# Editing a 69-residue minibinder against a helix-turn-helix domain protein

The target is a helix-turn-helix domain protein from an unclassified *Prochlorococcus*.

Target sequence: MTPTNFLNTQQAAELLRVSGSWLRQRKAKKIFKPGTHYVYSTGNIYGTLLWHVIALQEWQRDQTCQLEAKPEINASRIETYCSGKD

Starting binder sequence: SEEENIDVADQIHDVLDTPAMREYAPGLRRRLMEIVKNGPSVRKLRRFLREVRRMHRRAAAARAAAANQ

Modelled complex:
Amino acid sequence: MTPTNFLNTQQAAELLRVSGSWLRQRKAKKIFKPGTHYVYSTGNIYGTLLWHVIALQEWQRDQTCQLEAKPEINASRIETYCSGKD
Amino acid sequence: SEEENIDVADQIHDVLDTPAMREYAPGLRRRLMEIVKNGPSVRKLRRFLREVRRMHRRAAAARAAAANQ
């Protein structure tokens, strides 16, 4: 039996330390992509969602990296990061 | 709207996936699919979500009471 890469909303939320609402909102806003971050277990859009936890963890990692790289997030960091060019 | 209907259905499944609802979930999922087949609306789906949430509260309370024995 393959270890579960796909968990239902409650299980995924617990593992990722977020809420089920957090997951559903990002699906509804098209932030999470079907096939990549979640699937419909029976192929029915009204059916049970299964979440690809590894893909979601990768998404969280990417978002964290993007936040640290944004010029406006840290004025001190932005100054240091950009002053080598200016 | 269709996206609103899907979101309510997602919330229903979230409740049905809890341990307290394990024995009730197959029948309630069938009931949900019947609502969808017969023309889903936000009103019908939210009404069903309220019913499922009430059942969950009762089932979770009973499960918690049993665990204290």

The structures and the changes in binding described here are a computational model's predictions; none of them was measured.

## Trial 1: A9I

The first candidate replaced the binder's Ala9, in helix 1, with isoleucine. Ala9 packed against the target's Tyr46, a loop residue. With A9I applied, contact with the target was predicted to weaken, so Ala9 stayed. The model could not settle on a reliable placement for the complex, which leaves no new contacts to read. Isoleucine is much bulkier than alanine, and the likely problem is too little room for it against Tyr46.

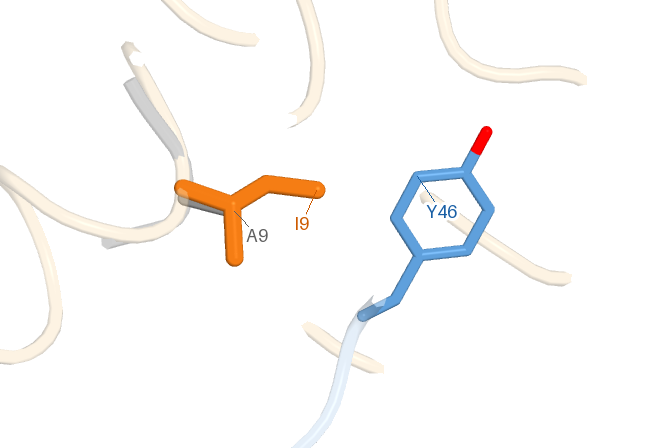
Close-up of A9I, with the old side chain in gray, the new one in orange and the target's Tyr46 in blue. The close-ups each come from a single predicted structure, whose polar contacts are dashed; the description keeps to bonds found in a majority of the models.

## Trial 2: E2Q/D17V

Two helix 1 substitutions came together. The binder's Glu2 only grazed the target's Tyr46, while Asp17 packed on the target's Asn8. E2Q removed a charge and kept a polar side chain; D17V exchanged an acid for a nonpolar residue. The short version for E2Q/D17V: likely worse binding. Neither substitution was kept. No dependable pose emerged, and the pair cannot be separated. Losing the acid at position 17, in a polar neighborhood, is one plausible cause.

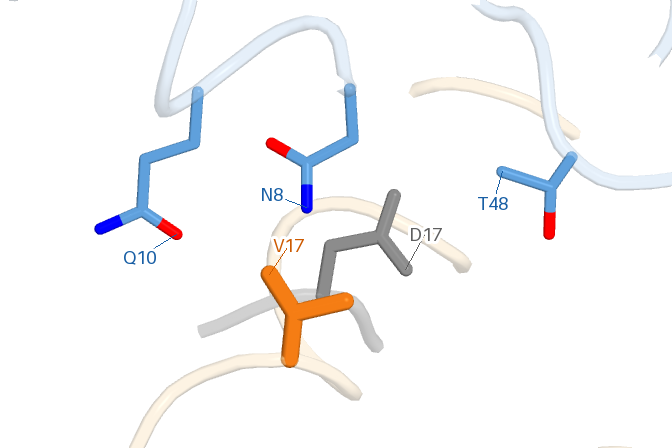
Close-up of D17V, with the target's Asn8, Gln10 and Thr48.

## Trial 3: Q11E

Gln11, also in helix 1, packed on the target's Arg24. The substitution to glutamate kept nearly the same size and shape but added a negative charge. It seemed that the Q11E variant would bind the target more strongly than the best design so far, and it was carried forward. In the model, Glu11 still packed on Arg24 and now formed a salt bridge with it as well. Opposite charges attract, which probably explains the predicted gain.

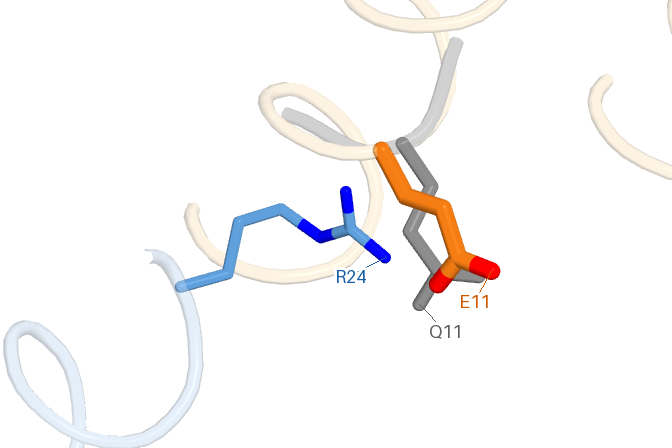
Close-up of Q11E, with the target's Arg24.

## Trial 4: D17S

This candidate returned to Asp17, still packed on the target's Asn8, and replaced it with serine, which is smaller and uncharged but still polar. When D17S was applied, contact with the target was predicted to weaken severely, and Asp17 was retained. Again the model gave no trustworthy placement. Serine can still hydrogen bond, so polarity alone does not seem to be enough here; the acid's charge may be what matters.

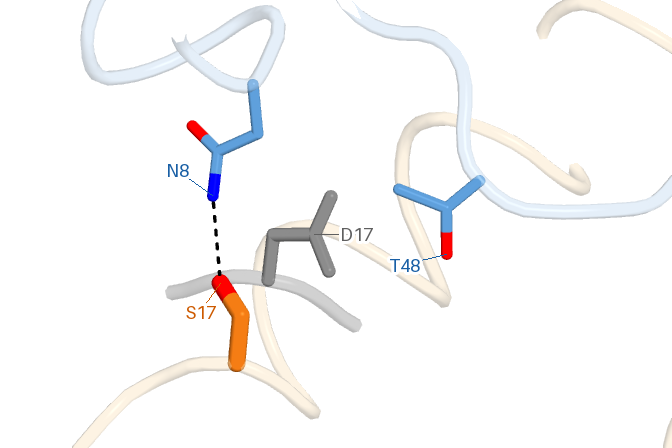
Close-up of D17S, with the target's Asn8 and Thr48.

## Trial 5: I6Q/H13S

Two more helix 1 positions changed at once. Ile6 packed on the target's Ile45 and Tyr46. His13 hydrogen bonded to the backbone of Tyr46 and packed on Gly47 and Thr48. I6Q put a polar amide in place of a nonpolar side chain, and H13S put a small hydroxyl in place of a ring. The short version for I6Q/H13S: likely better binding. Both were carried forward.

Gln6 kept the packing on Ile45 and Tyr46 and added hydrogen bonds to Tyr40 and to the backbone of Ile45. Ser13 hydrogen bonded to the backbone of Gly47. Nearby, the binder's Asp17 now packed on and hydrogen bonded to Thr48, while Asn5 lost its packing on Tyr46. The new polar contacts may account for the gain, but the trial does not show which substitution earned it.

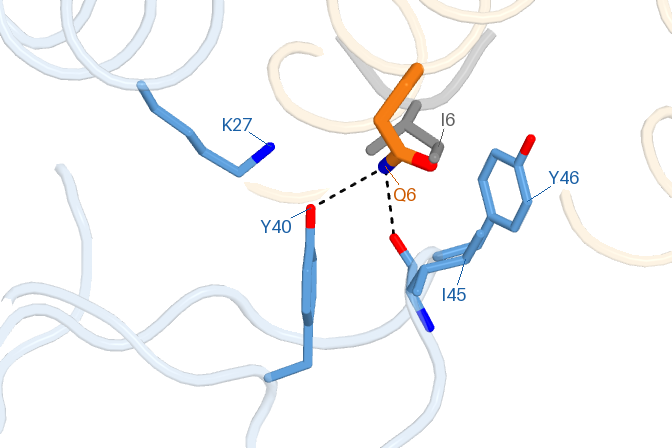
Close-up of I6Q, with the target's Lys27, Tyr40, Ile45 and Tyr46.

## Trial 6: S13D

The new Ser13, with its hydrogen bond to the backbone of the target's Gly47, was replaced by aspartate, which is larger and negatively charged. It seemed that the S13D variant would bind the target far less strongly than the best design so far, so Ser13 stayed. No confident arrangement was found. Asp10, Glu11, Asp14 and Asp17 already crowd this helix with negative charge, and one more acid, with no basic partner evident at Gly47, was probably unwelcome.

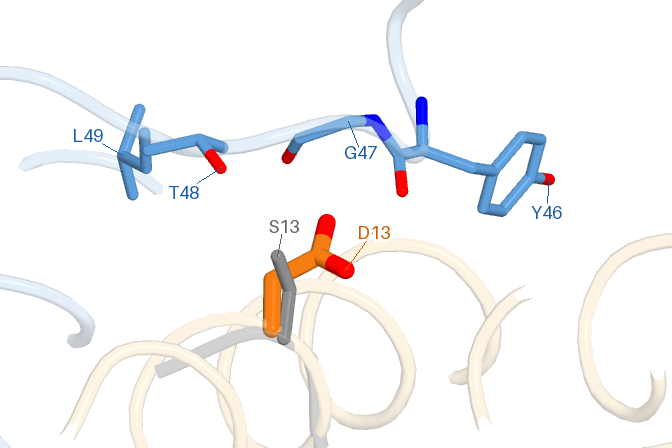
Close-up of S13D, laid onto the earlier design's pose, with the target's Tyr46, Gly47, Thr48 and Leu49.

## Trial 7: Q6V

Position 6 changed again, from glutamine to valine. Gln6 held hydrogen bonds to the target's Tyr40 and the backbone of Ile45, and packed on Ile45 and Tyr46. With Q6V applied, contact with the target was predicted to strengthen overall, and Val6 was carried forward. Yet the listed contacts thinned: Val6 only skimmed Lys27, Tyr40, Ile45 and Tyr46, with no hydrogen bonds. The contacts therefore do not explain the result. A compact nonpolar side chain may simply suit this spot better than a longer polar one.

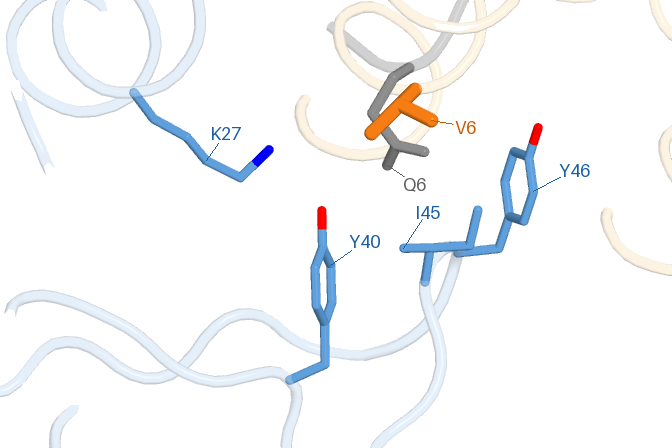
Close-up of Q6V, with the target's Lys27, Tyr40, Ile45 and Tyr46.

## Trial 8: D17L

Asp17 now hydrogen bonded to the target's Thr48 and packed on it. This candidate put leucine there, a larger and wholly nonpolar residue. The short version for D17L: likely much worse binding. Asp17 was kept. The model offered no reliable pose. Leucine cannot make the hydrogen bond to Thr48 and, like valine and serine before it, lacks the acid's charge.

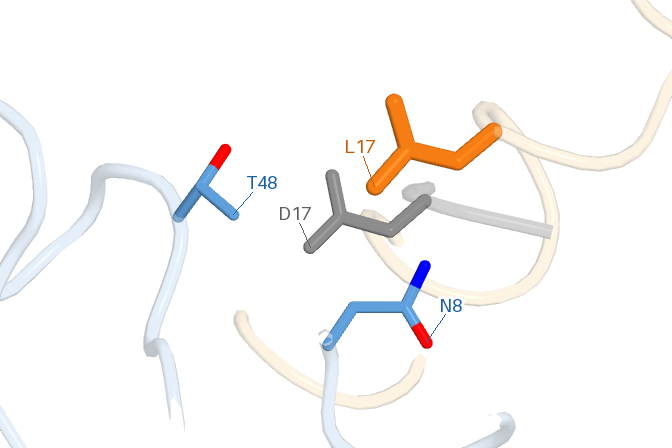
Close-up of D17L, with the target's Asn8 and Thr48.

## Trial 9: R29D

Attention moved to helix 2, where Arg29 hydrogen bonded to the target's Thr48. R29D swapped a long, positively charged side chain for a short, negatively charged one. It seemed that the R29D variant would bind the target much less strongly than the best design so far, and Arg29 remained. No pose could be trusted. The shorter side chain probably cannot reach as far, and its charge is reversed.

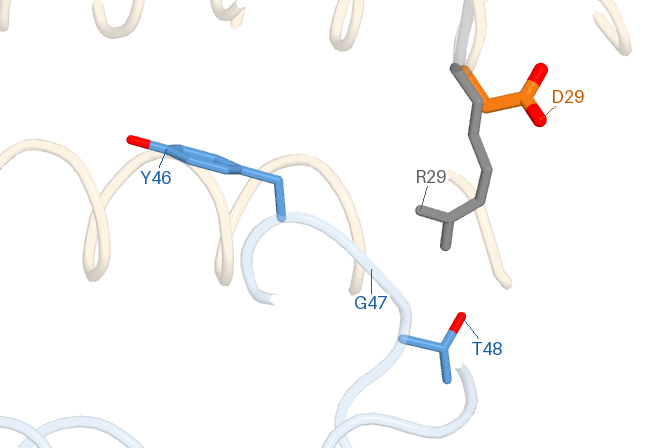
Close-up of R29D, laid onto the earlier design's pose, with the target's Tyr46, Gly47 and Thr48.

## Trial 10: A9N

Ala9, packed on the target's Tyr46, was next replaced by asparagine, which is larger and polar. When A9N was applied, contact with the target was predicted to weaken greatly, so alanine stayed. Asn9 did gain a hydrogen bond to the backbone of Tyr46 and kept packing on that residue. But the whole pose shifted, and three hydrogen bonds disappeared: Asp10 to Tyr40, Ser13 to the backbone of Gly47, and Asp17 to Thr48. The extra bulk probably pushed the helix out of place, costing more than the new bond returned.

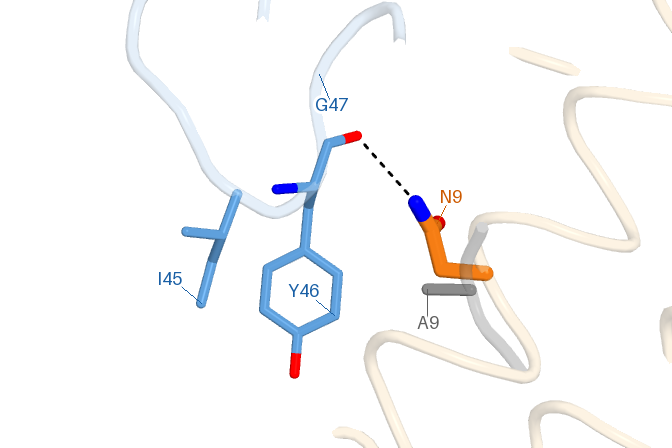
Close-up of A9N, with the target's Ile45, Tyr46 and Gly47.

## Trial 11: L32V

Leu32, in helix 2, brushed lightly against the target's Tyr46. Valine is also nonpolar, but shorter. The short version for L32V: likely far worse binding. Leu32 was retained. Val32 made no steady contact with the target. Arg29 gained a hydrogen bond to the backbone of Gly47 and Lys37 began packing on Tyr46, while Ala9 lost its packing there and Ser13 and Asp17 lost their hydrogen bonds. The lost side-chain volume may have let the helices settle differently.

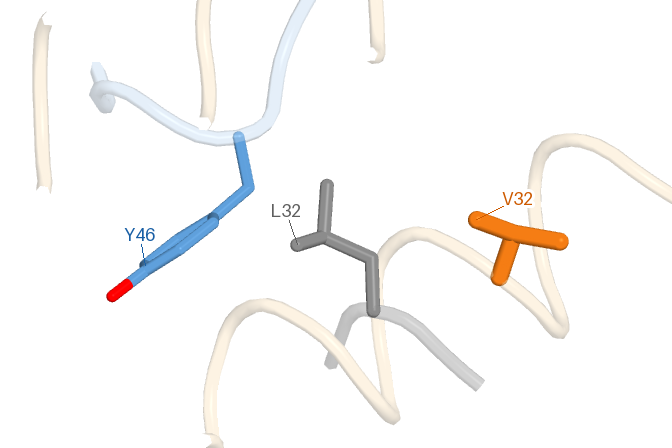
Close-up of L32V, with the target's Tyr46.

## Trial 12: E2V/R29Q

Glu2 in helix 1 now grazed the target's Ile45, and Arg29 in helix 2 hydrogen bonded to Thr48. E2V replaced an acid with a nonpolar residue; R29Q replaced a charged side chain with a neutral polar one. It seemed that the E2V/R29Q variant would bind the target far less strongly than the best design so far, and neither substitution was kept. The model reached no confident pose, and the two effects cannot be separated. Loss of arginine's charge and length is a reasonable suspect, given Glu2's slight contact.

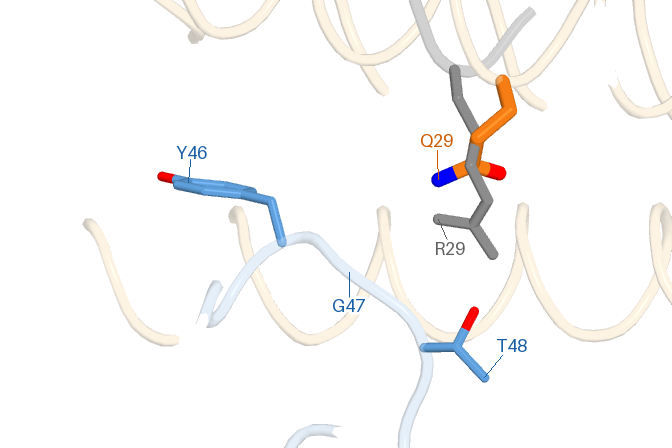
Close-up of R29Q, with the target's Tyr46, Gly47 and Thr48.

## Trial 13: A9G

Position 9 came up once more, this time with alanine's methyl group removed. Ala9 was packing on the target's Tyr46. With A9G applied, contact with the target was predicted to strengthen, and Gly9 was carried forward. Gly9 itself only grazed Tyr46, so its own contacts do not account for the gain. Glycine usually makes a helix less stable, but it is the smallest residue, and the likely benefit is more room where the helix meets the tyrosine.

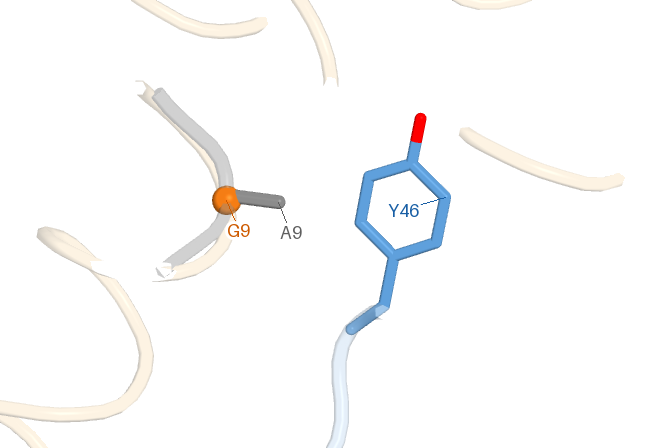
Close-up of A9G, with the target's Tyr46.

## Trial 14: M33L

Met33 in helix 2 packed on the target's Tyr46. Leucine is similarly nonpolar, but branched and less flexible. The short version for M33L: likely much worse binding. Met33 stayed. No reliable pose was produced, so the contacts cannot explain so large a drop. Methionine's longer, more pliable chain may fit the tyrosine better.

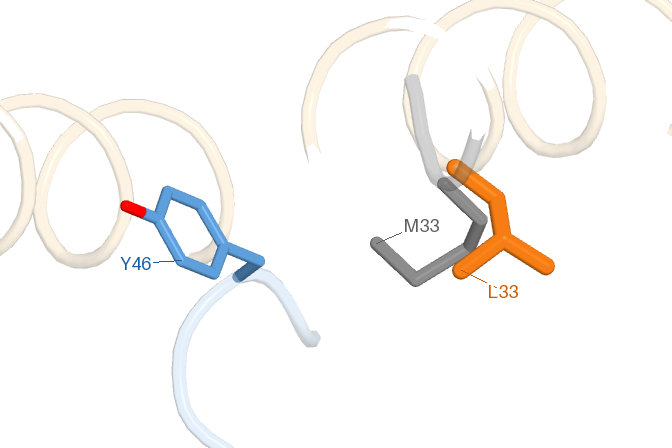
Close-up of M33L, laid onto the earlier design's pose, with the target's Tyr46.

## Trial 15: V6Q

This candidate put glutamine back at position 6, now beside Gly9. Val6 had lightly touched the target's Lys27, Tyr40, Ile45 and Tyr46. It seemed that the V6Q variant would bind the target less strongly than the best design so far, and Val6 was kept. Gln6 packed on Ile45 alone, without its earlier hydrogen bonds. Other contacts appeared: Glu3 packed on Ala28, the backbone of Asn5 hydrogen bonded to Tyr46, and Asp7 formed a salt bridge with Arg24. These evidently did not compensate. As before, the longer polar side chain seems less suited to this spot than valine.

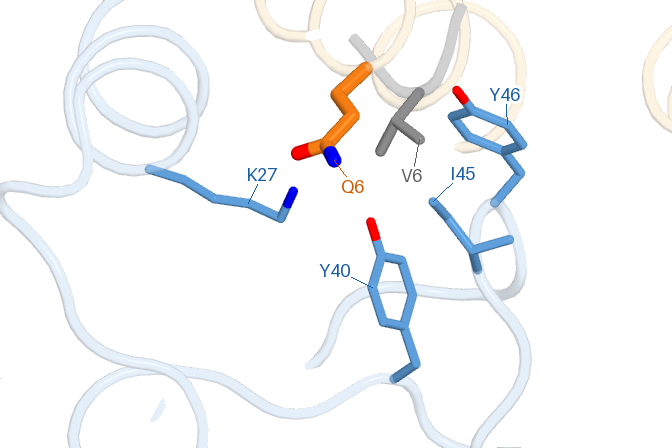
Close-up of V6Q, with the target's Lys27, Tyr40, Ile45 and Tyr46.

## Trial 16: L45N

Leu45, in helix 3, barely reached the target's Tyr46. L45N replaced it with a polar residue. When L45N was applied, contact with the target was predicted to weaken drastically, and Leu45 remained. No dependable pose was found. So slight a contact hardly explains the size of the loss; a polar side chain may instead disturb nonpolar packing within the binder.

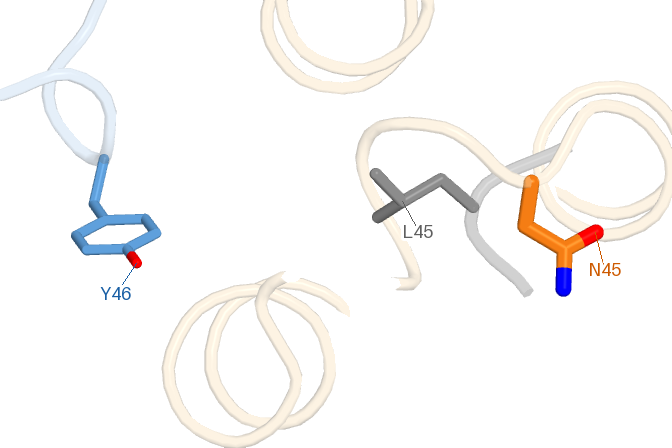
Close-up of L45N, with the target's Tyr46.

## Trial 17: V6M

Val6, still lightly touching the target's Lys27, Tyr40, Ile45 and Tyr46, was replaced by methionine, which is nonpolar but longer and more flexible. The short version for V6M: likely far worse binding. Val6 was kept. Met6 grazed the same four residues, and Ser13 even gained a hydrogen bond to the backbone of Tyr46, so the contacts do not explain the drop. Length may be the issue, since glutamine, also long, fared worse than valine too.

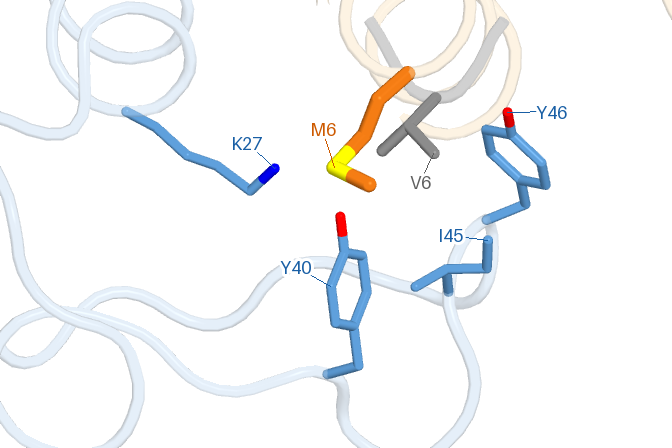
Close-up of V6M, with the target's Lys27, Tyr40, Ile45 and Tyr46.

## The final design

The overall best was the candidate from the A9G trial, which differs from the start by I6V/A9G/Q11E/H13S. It was predicted to bind far more strongly than the starting design.

Final binder sequence: SEEENVDVGDEISDVLDTPAMREYAPGLRRRLMEIVKNGPSVRKLRRFLREVRRMHRRAAAARAAAANQ

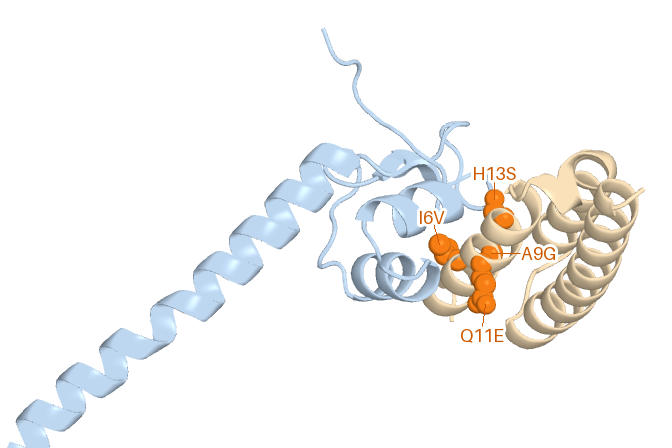
The whole final complex, with the target in pale blue, the binder in pale orange and the side chains that differ from the start as orange spheres.

## What this target wants from a binder

The predictions favor an acidic helix 1 facing the target's basic and polar residues. In the final model, Asp10 pairs with Lys27 and hydrogen bonds to Tyr40, Asp14 pairs with Arg24 and hydrogen bonds to Thr9, and Asp17 hydrogen bonds to Thr48. Asp10 and Asp14 were never varied, so their importance is inferred from contacts alone. Position 17 has firmer support: serine and leucine each failed alone, and valine failed alongside E2Q. Glutamate at 11 was favored over glutamine, although the final model shows it packing on Arg24 without the salt bridge first seen.

More acid is not always better. Aspartate at 13 was strongly disfavored against serine, which hydrogen bonds to the backbone of Gly47. Serine's advantage over the original histidine is less certain, because it arrived together with I6Q.

Around Tyr46, size matters. Position 9 wants the smallest side chain: glycine was favored over alanine, while isoleucine and asparagine were disfavored. Position 6 favors compact, nonpolar valine over glutamine or methionine; valine was never compared directly with the original isoleucine.

From helix 2, Met33 and Val36 pack on Tyr46, and Arg29 hydrogen bonds to Thr48 and to the backbone of Tyr46. Leucine at 33 and aspartate at 29 were both strongly disfavored; glutamine at 29 also failed, but only in company with E2V. Val36 was not tested. Leu32 and Leu45 hardly touch the target, yet the predictions favor leaving them alone.

In short, the predictions favor keeping the acids that have partners, keeping Arg29, and keeping helix 1 slim beside Tyr46. They also advise against judging a substitution by its new contacts alone: A9N gained a hydrogen bond and fared much worse, while Q6V lost two and fared better.